# Mutating a nanobody against a bacterial lactoylglutathione lyase-like lyase

Target, a bacterial lactoylglutathione lyase-like lyase: MEIKKILTRLYVNDINTAIEFYKKLLNQDCDLRFKYTEMNLELAQIGNILILGGNHEALKPFKDTKATFLVDSVIEFREFLLKNDAVIVRDLKKVPTGMNLTVKHLDGTIVEYVEHKNINS

Starting nanobody, numbered sequentially like the target: QVQLVESGGGLVQPGGSLRLSCAASGFTLSDFPVNWYRQVPGQGLEWVTSINTGGKTEYADSVKGRFTVSRDNPKSTVSLQMNSLKPEDTGVYYCMAVLDWKGGKGHWGQGTQVTVSS

Predicted structure:
Amino acid sequence: MEIKKILTRLYVNDINTAIEFYKKLLNQDCDLRFKYTEMNLELAQIGNILILGGNHEALKPFKDTKATFLVDSVIEFREFLLKNDAVIVRDLKKVPTGMNLTVKHLDGTIVEYVEHKNINS
Amino acid sequence: QVQLVESGGGLVQPGGSLRLSCAASGFTLSDFPVNWYRQVPGQGLEWVTSINTGGKTEYADSVKGRFTVSRDNPKSTVSLQMNSLKPEDTGVYYCMAVLDWKGGKGHWGQGTQVTVSS
Repeated sequence: MEIKKILTRLYVNDINTAIEFYKKLLNQDCDLRFKYTEMNLELAQIGNILILGGNHEALKPFKDTKATFLVDSVIEFREFLLKNDAVIVRDLKKVPTGMNLTVKHLDGTIVEYVEHKNINS
Repeated sequence: QVQLVESGGGLVQPGGSLRLSCAASGFTLSDFPVNWYRQVPGQGLEWVTSINTGGKTEYADSVKGRFTVSRDNPKSTVSLQMNSLKPEDTGVYYCMAVLDWKGGKGHWGQGTQVTVSS
């Protein structure tokens, strides 16, 4: 069981201002930026920060999730989390890039666990 | 094995047109939203346009009305039609497939040069 990376989710109304601020704060470029028009959102990643930008209504369905944990095995983490008083919010879901799991931790924090397929040579 | 390749760049005079193509191999591009970015000399990476899996599009204000993005899902390609080109449009254009926005994963092409010069 290994956590490979933690992405902190930030929810903002003005993504352009947030990107400028976090680029300067972290001294890093924005390495992912994307308009998600179906959800009226814009997204950006700078280092370990994932920013979702939109108005209040667009953000509302997503604001409860505080982080993404990139892990080696969502199945192993699922087993561990259930033994440690966590509650499944959205169970295992296969996606083209791997597998996802959304869990509420015992303290009420909602986290999405993500496993990516290893496409290494 | 997984590749995303841009093509169609070149030298064009102001007011001219170019059609860029973004082709995927090793994965099904129709499963993913696609973005176009450009690297302008002396500036950072700039978002240009997006097209989602259902064909809905969005454009940066600087290109709206001049650029049109489209996708051909059977061919696993996305195209960017660029009309009324200006010297300010000069740069390296990249397509990027959004593989997992929740995990921050995207796949980038290597870029194609567009030069708009009189």

All structures and effects on binding described here came from computational prediction, not from measurement.

## 1. Position 52

The first mutant changed asparagine 52 to serine in the nanobody's CDR2. The starting design, the initial template, had no reliable pose from which to read contacts.

Predicted binding was stronger, and this mutant became the template. Ser52 packed against the target's Glu38, where a small polar side chain may have been easier to accommodate.

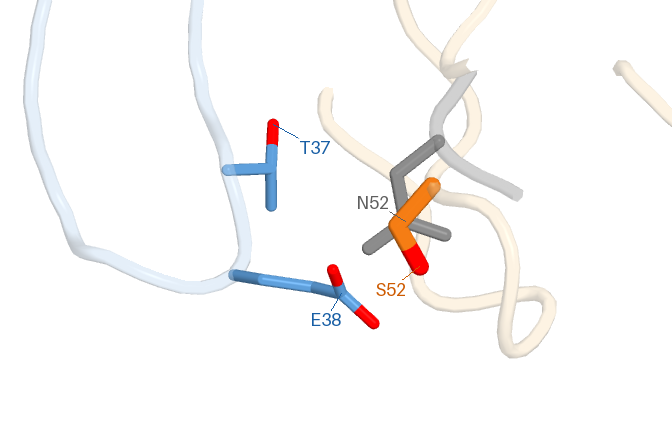
Asparagine 52 to serine near target Thr37 and Glu38, with the old side chain gray, the new one orange and target residues blue. Each close-up shows one of several predicted models, with close polar atoms joined by dashes; the description keeps to bonds found in a majority of the models.

## 2. Positions 52 and 103

Serine 52 to alanine was combined with glycine 103 to arginine in CDR3. Ser52 had rested on the target's Glu38, while Gly103 had grazed its Leu7, Gln45, Thr68, Leu70 and His116.

The mutant was predicted to bind much more weakly and had no dependable pose. Either the lost hydroxyl or crowding by arginine could have been responsible.

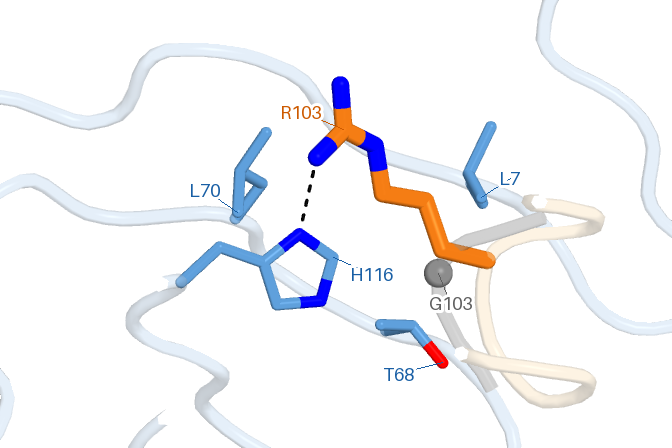
Glycine 103 to arginine beside target Leu7, Thr68, Leu70 and His116.

## 3. Positions 52 and 57

Two CDR2 mutations came together, serine 52 to isoleucine and threonine 57 to aspartate. The serine had packed against the target's Glu38, and the threonine had brushed its Thr37.

Predicted affinity fell sharply, and the pose became uncertain. Branched nonpolar bulk and added negative charge might each have been unwelcome near a glutamate.

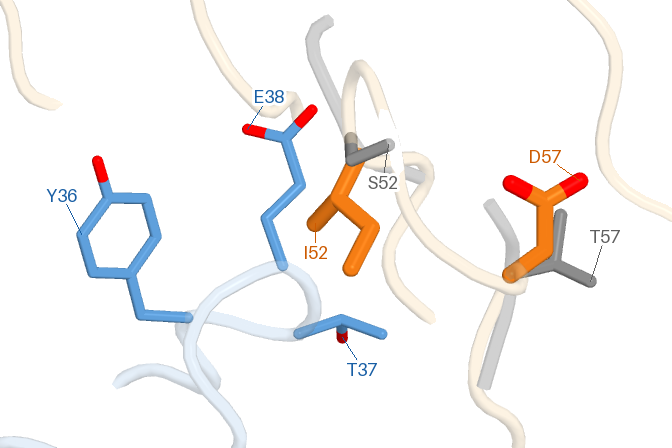
Serine 52 to isoleucine and threonine 57 to aspartate, overlaid on the template's pose by target Tyr36, Thr37 and Glu38.

## 4. Position 53

Mutating threonine 53 to serine shortened a CDR2 residue that had hydrogen-bonded to the target's Glu38.

The mutation was computed to be unfavorable, and no trustworthy pose emerged. Serine retained a hydroxyl, so threonine's methyl group may have helped orient the side chain or shape the loop.

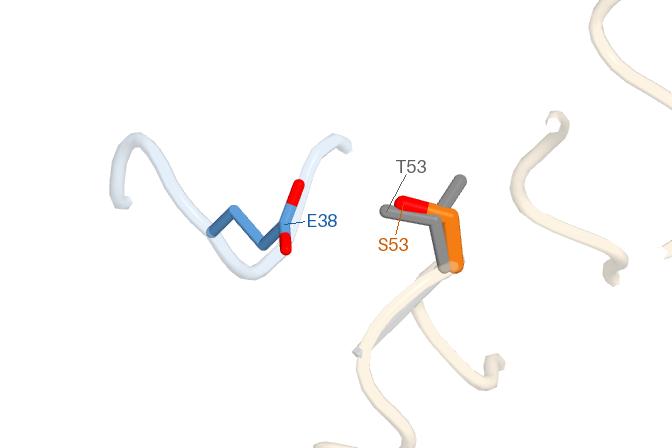
Threonine 53 to serine, overlaid on the template's pose by target Glu38.

## 5. Position 58

The next mutation was glutamate 58 to aspartate in CDR2. Glu58 had formed a salt bridge with the target's Lys35 and had both packed against and hydrogen-bonded to its Thr37.

Predicted binding was essentially unchanged, so the template stayed. The shorter acid kept the salt bridge but lost Thr37. The nanobody's Asn35 also lost its hydrogen bond to the target's Lys35 backbone, and its Met96 left target Phe34. These contacts appeared dispensable here.

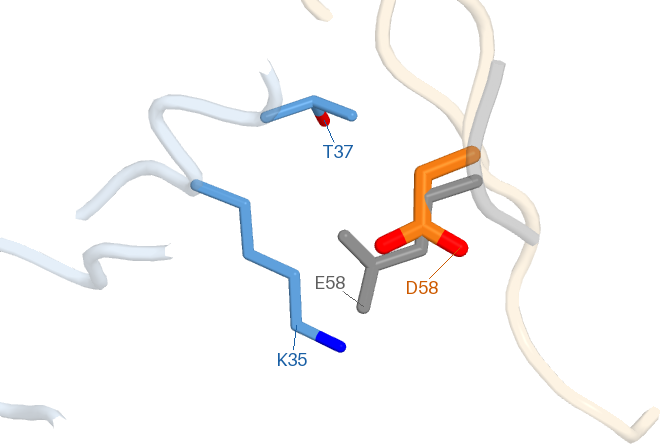
Glutamate 58 to aspartate beside target Lys35 and Thr37.

## 6. Position 31

In CDR1, the mutation of aspartate 31 to glutamine replaced a residue lying against the target's Pro96.

The change was computed to be neutral and was not kept. Glutamine made the same contact, suggesting that packing on the proline ring did not require a charge.

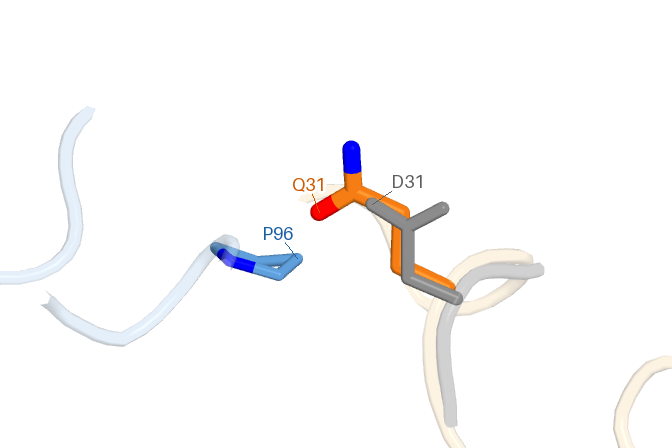
Aspartate 31 to glutamine beside target Pro96.

## 7. Position 102

This mutant changed lysine 102 to glutamine in CDR3. The lysine had packed against the target's Glu112 and formed a salt bridge with it, while its backbone hydrogen-bonded to target Thr68.

Predicted affinity held level, and the template was retained. Glutamine preserved everything but the salt bridge. Elsewhere, the nanobody's Lys56 gained a hydrogen bond to target Asn40, and its Glu58 and Leu99 packed against target Lys35 and Thr97, respectively. Either the salt bridge contributed little or these gains offset its loss.

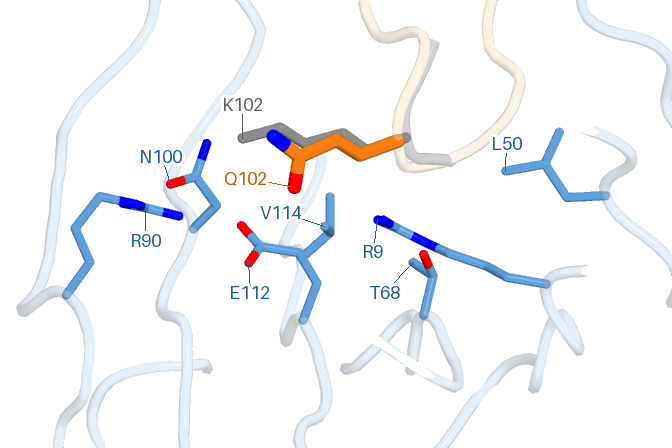
Lysine 102 to glutamine among target Arg9, Thr68, Arg90 and Glu112.

## 8. Positions 54 and 103

Glycine 54 to arginine in CDR2 was paired with glycine 103 to serine in CDR3. Both glycines had made only glancing contact, the first with the target's Glu38 and the second with its patch around Leu7 and His116.

The mutant was predicted to bind more tightly and became the template. Arg54 packed against Glu38 and formed a salt bridge with it, while Ser103 hydrogen-bonded to His116. Both supplied a complementary polar group, but this comparison could not divide the credit.

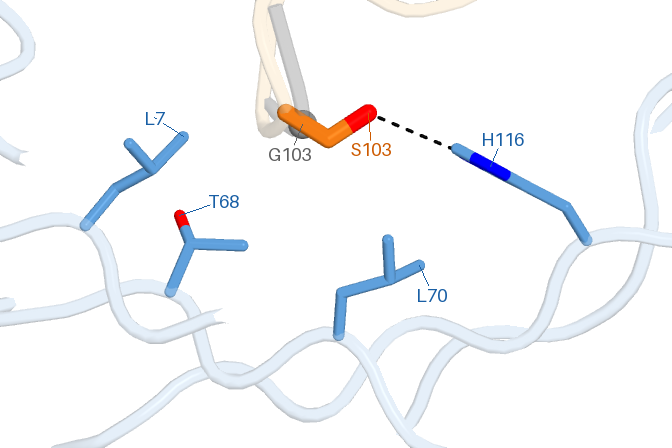
Glycine 103 to serine beside target Leu7, Thr68, Leu70 and His116.

## 9. Positions 99 and 104

CDR3 received leucine 99 to phenylalanine and glycine 104 to arginine. Leu99 had packed against the target's Ile119, and Gly104 had skimmed its Leu32 and Gln45.

Predicted binding was far weaker, with no credible pose. Either larger residue might have crowded the interface, or the loop might have needed glycine's backbone freedom.

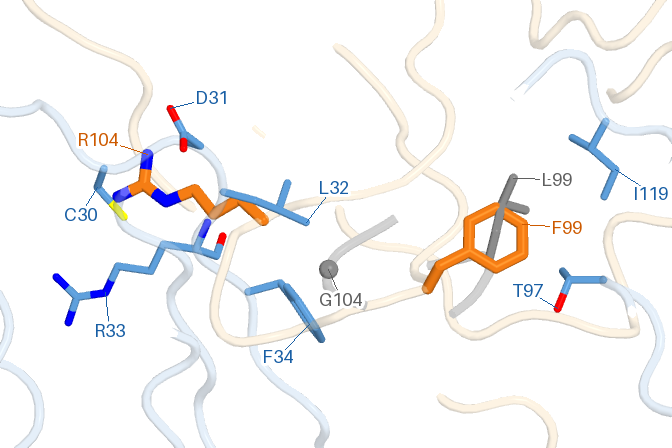
Leucine 99 to phenylalanine and glycine 104 to arginine, overlaid on the template's pose near target Leu32, Phe34, Thr97 and Ile119.

## 10. Position 105

Here the mutation was lysine 105 to tyrosine, at a CDR3 position that had leaned on the target's His116.

Predicted affinity fell. The ring kept His116 and also reached target Ile119. In CDR2, Thr53 gained a hydrogen bond to target Glu38, while Ser50 lost one to target Thr37. These mixed changes did not clearly explain the decline.

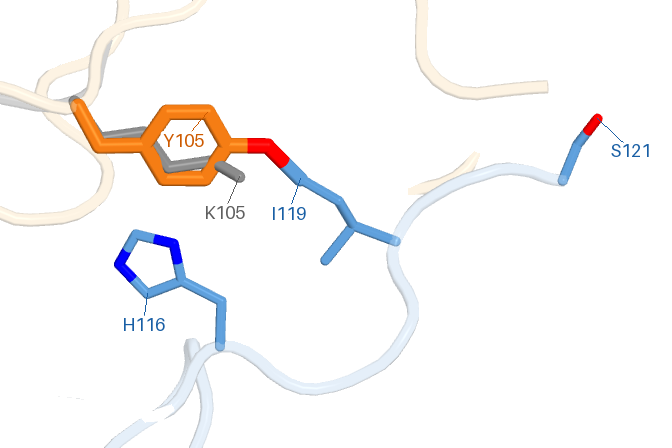
Lysine 105 to tyrosine beside target His116, Ile119 and Ser121.

## 11. Positions 101 and 103

Tryptophan 101 to methionine accompanied serine 103 to lysine in CDR3. The tryptophan had nestled among the target's Phe34, Tyr36, Leu43 and Phe62, and the serine had hydrogen-bonded to its His116.

The pair was computed to be highly unfavorable, and the nanobody could not be placed with confidence. Methionine may have underfilled the aromatic pocket, although the long lysine could also have caused the loss.

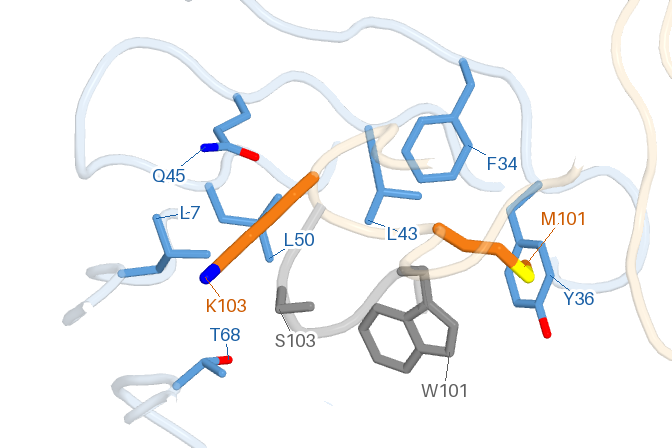
Tryptophan 101 to methionine and serine 103 to lysine, overlaid on the template's pose near target Leu7, Phe34, Tyr36 and Leu43.

## 12. Position 103

A single mutation, serine 103 to tyrosine, replaced the CDR3 side chain that had hydrogen-bonded to the target's His116.

This mutant was predicted to bind far more weakly and lacked a reliable pose. Tyrosine carried its hydroxyl on a large ring, probably too far out to replace serine's and too bulky for the site.

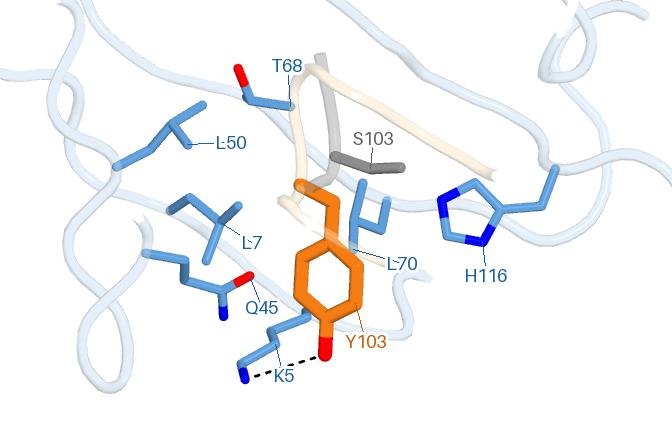
Serine 103 to tyrosine among target Leu7, Gln45, Thr68, Leu70 and His116.

## 13. Positions 52 and 105

Serine 52 to tyrosine was made together with lysine 105 to arginine. In this template, Ser52 both touched and hydrogen-bonded to the target's Glu38, and Lys105 packed against its His116.

Predicted affinity dropped steeply, leaving the pose in doubt. Tyrosine was the more drastic substitution and may not have fitted beside Glu38, but arginine's part could not be separated.

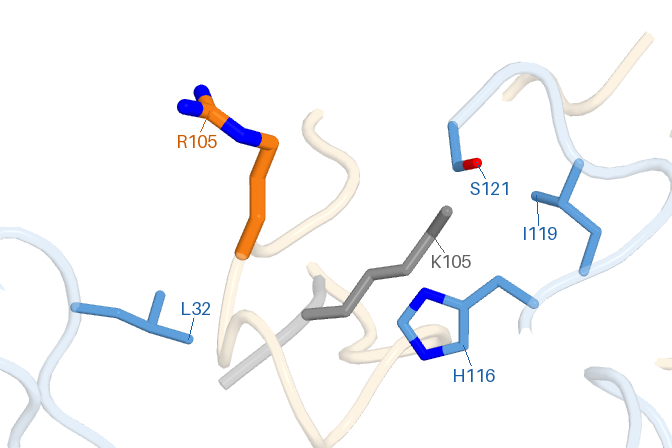
Lysine 105 to arginine, overlaid on the template's pose near target Leu32, His116 and Ile119.

## 14. Position 103

Mutating serine 103 to glycine restored the starting CDR3 residue while leaving Arg54 in place. The serine had been hydrogen-bonded to the target's His116.

Predicted binding was much weaker. Glycine lost that bond and only grazed the surrounding patch. This isolated the serine's contribution and suggested that Arg54 alone did not account for the gain in mutant 8.

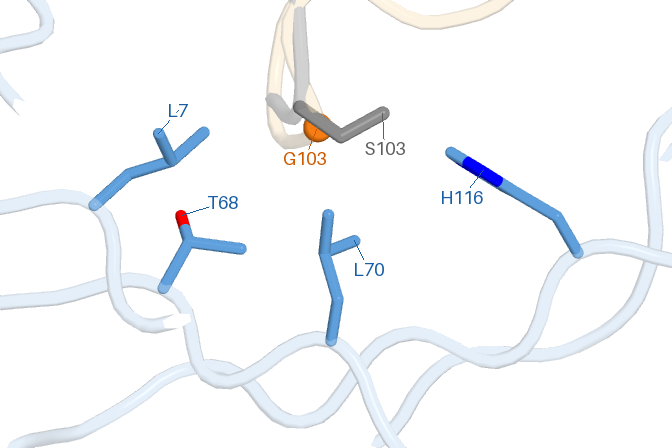
Serine 103 to glycine beside target Leu7, Thr68, Leu70 and His116.

## 15. Position 33

The CDR1 mutation proline 33 to leucine replaced a ring that had packed against the target's Tyr36.

It was computed to be strongly unfavorable, and no convincing pose remained. Leucine was also nonpolar, so proline's compact shape or its restraint of the backbone probably mattered.

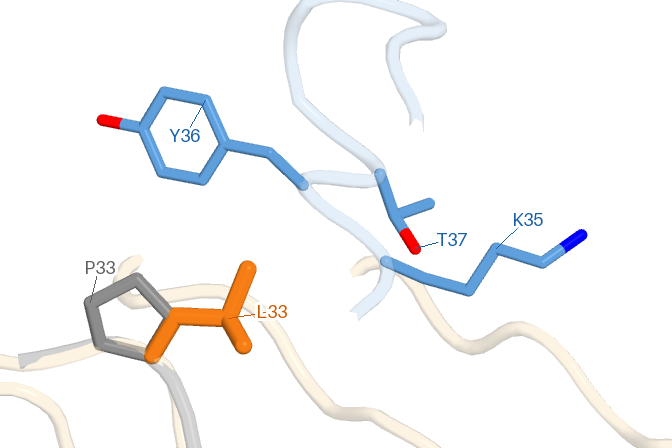
Proline 33 to leucine, overlaid on the template's pose by target Lys35, Tyr36 and Thr37.

## 16. Position 102

This mutant changed lysine 102 to arginine in CDR3. Lys102 had made its salt bridge and packing contact with the target's Glu112 and its backbone hydrogen bond to Thr68, while lying near the target's positively charged Arg90.

Predicted affinity rose greatly, and the mutant became the template. Arginine kept those interactions and added packing against target Asn100 and Val114, despite also approaching the like charge of target Arg9. The nanobody's Val98 and Trp101 gained contacts with target Tyr36 and Met39, respectively. Because glutamine had matched lysine, the gain probably owed more to arginine's reach and broad, flat guanidinium group than to charge alone.

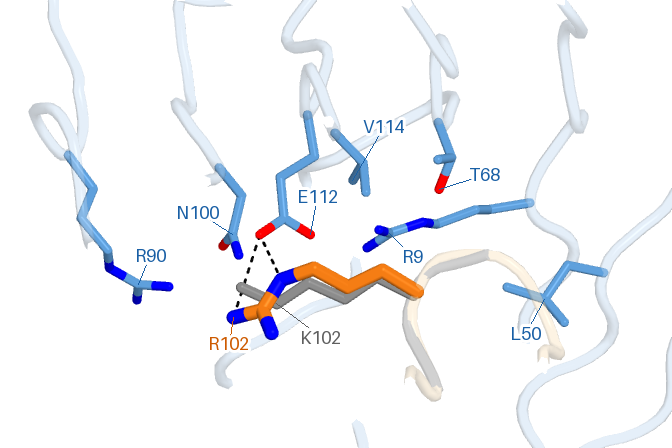
Lysine 102 to arginine among target Arg9, Arg90, Asn100, Glu112 and Val114.

## 17. Position 105

Lysine 105 to tyrosine was repeated in the template containing Arg102. The lysine still rested on the target's His116.

This time predicted binding was far weaker. Tyrosine left His116 for target Thr97 and Ile119, and the nanobody's Leu99 also packed against Thr97. Meanwhile, its Asp31 and Phe32 lost packing on target Pro96 and Thr97, respectively, and its Ser52 lost the hydrogen bond to target Glu38. In both templates, the ring may have shifted the nanobody at the expense of distant contacts.

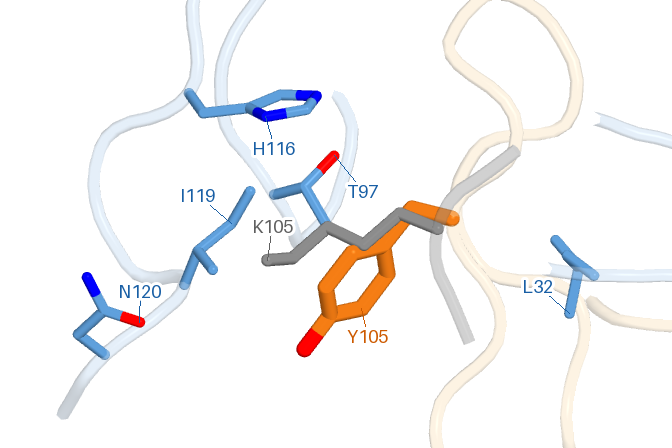
Lysine 105 to tyrosine near target Thr97, His116 and Ile119.

## 18. Position 32

In CDR1, phenylalanine 32 to lysine replaced an aromatic ring that had covered the target's Pro96 and Thr97.

The mutant was predicted to bind much more weakly. Lysine found no persistent partner, and the nanobody's Asp31 came away from Pro96. Its Ser52 and Lys56 also lost hydrogen bonds to the target's Glu38 and Thr37 backbone, respectively. A flexible, charged chain was apparently a poor substitute for a flat face against proline.

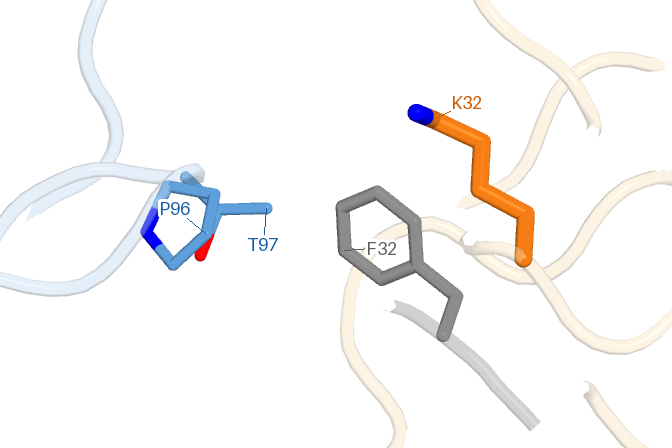
Phenylalanine 32 to lysine beside target Pro96 and Thr97.

## 19. Position 100

The mutation aspartate 100 to leucine replaced a CDR3 carboxylate that had hydrogen-bonded to the target's His116.

Predicted affinity fell substantially. Leucine packed against His116 and target Thr97, which the nanobody's Leu99 also reached, but its side chain could not hydrogen-bond. The nanobody's Phe32 and Arg102 lost contact with target Pro96 and Val114, respectively. Nonpolar packing seemed unable to replace the directional bond.

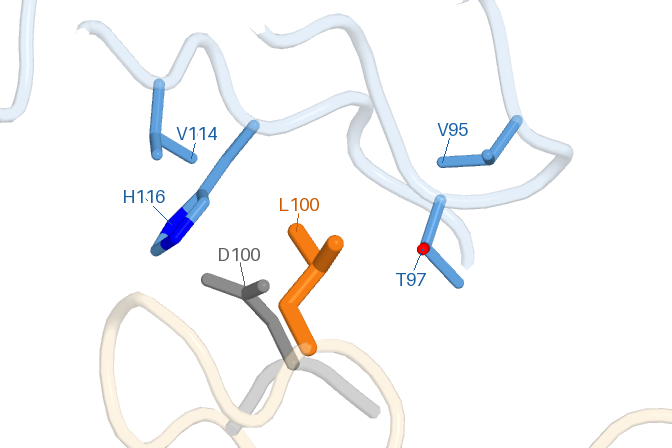
Aspartate 100 to leucine among target Val95, Thr97, Val114 and His116.

## The final design and the target's preferences

The best design was mutant 16, which carried asparagine 52 to serine, glycine 54 to arginine, lysine 102 to arginine and glycine 103 to serine. It was predicted to bind far more tightly than the starting nanobody, with a confidently modelled interface.

Final sequence: QVQLVESGGGLVQPGGSLRLSCAASGFTLSDFPVNWYRQVPGQGLEWVTSISTRGKTEYADSVKGRFTVSRDNPKSTVSLQMNSLKPEDTGVYYCMAVLDWRSGKGHWGQGTQVTVSS

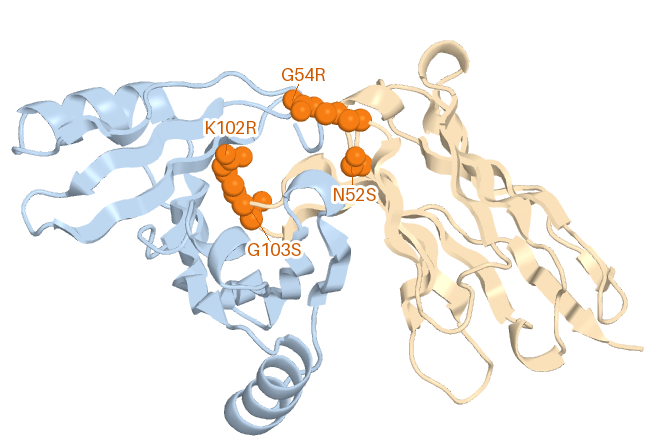
The final complex, with the target pale blue, the nanobody pale orange and side chains that differ from the start as orange spheres.

In CDR3, the predictions favored arginine at 102, reaching the target's Asn100, Glu112 and Val114, and short hydrogen-bonding side chains at 100 and 103, aspartate and serine, facing its His116. Trp101 filled the target's hydrophobic pocket around Phe34 and Tyr36, although it was never mutated alone.

In CDR1, they favored an aromatic ring at 32 against target Pro96 and Thr97, and proline at 33 against target Tyr36. In CDR2, they favored serine at 52 near target Glu38 and threonine at 53. Arg54 complemented that glutamate's charge, but its separate benefit remained unproven. Nanobody positions 31 and 58 tolerated the similar polar residues tried.

The predictions disfavored bulk or a bare glycine at 103, leucine at 33 or 100, lysine at 32 and tyrosine at 105. Large residues at 52, 99 and 104 were also suspect, though tested only alongside other mutations. Overall, they favored added contact where it preserved the existing hydrogen bonds and packing.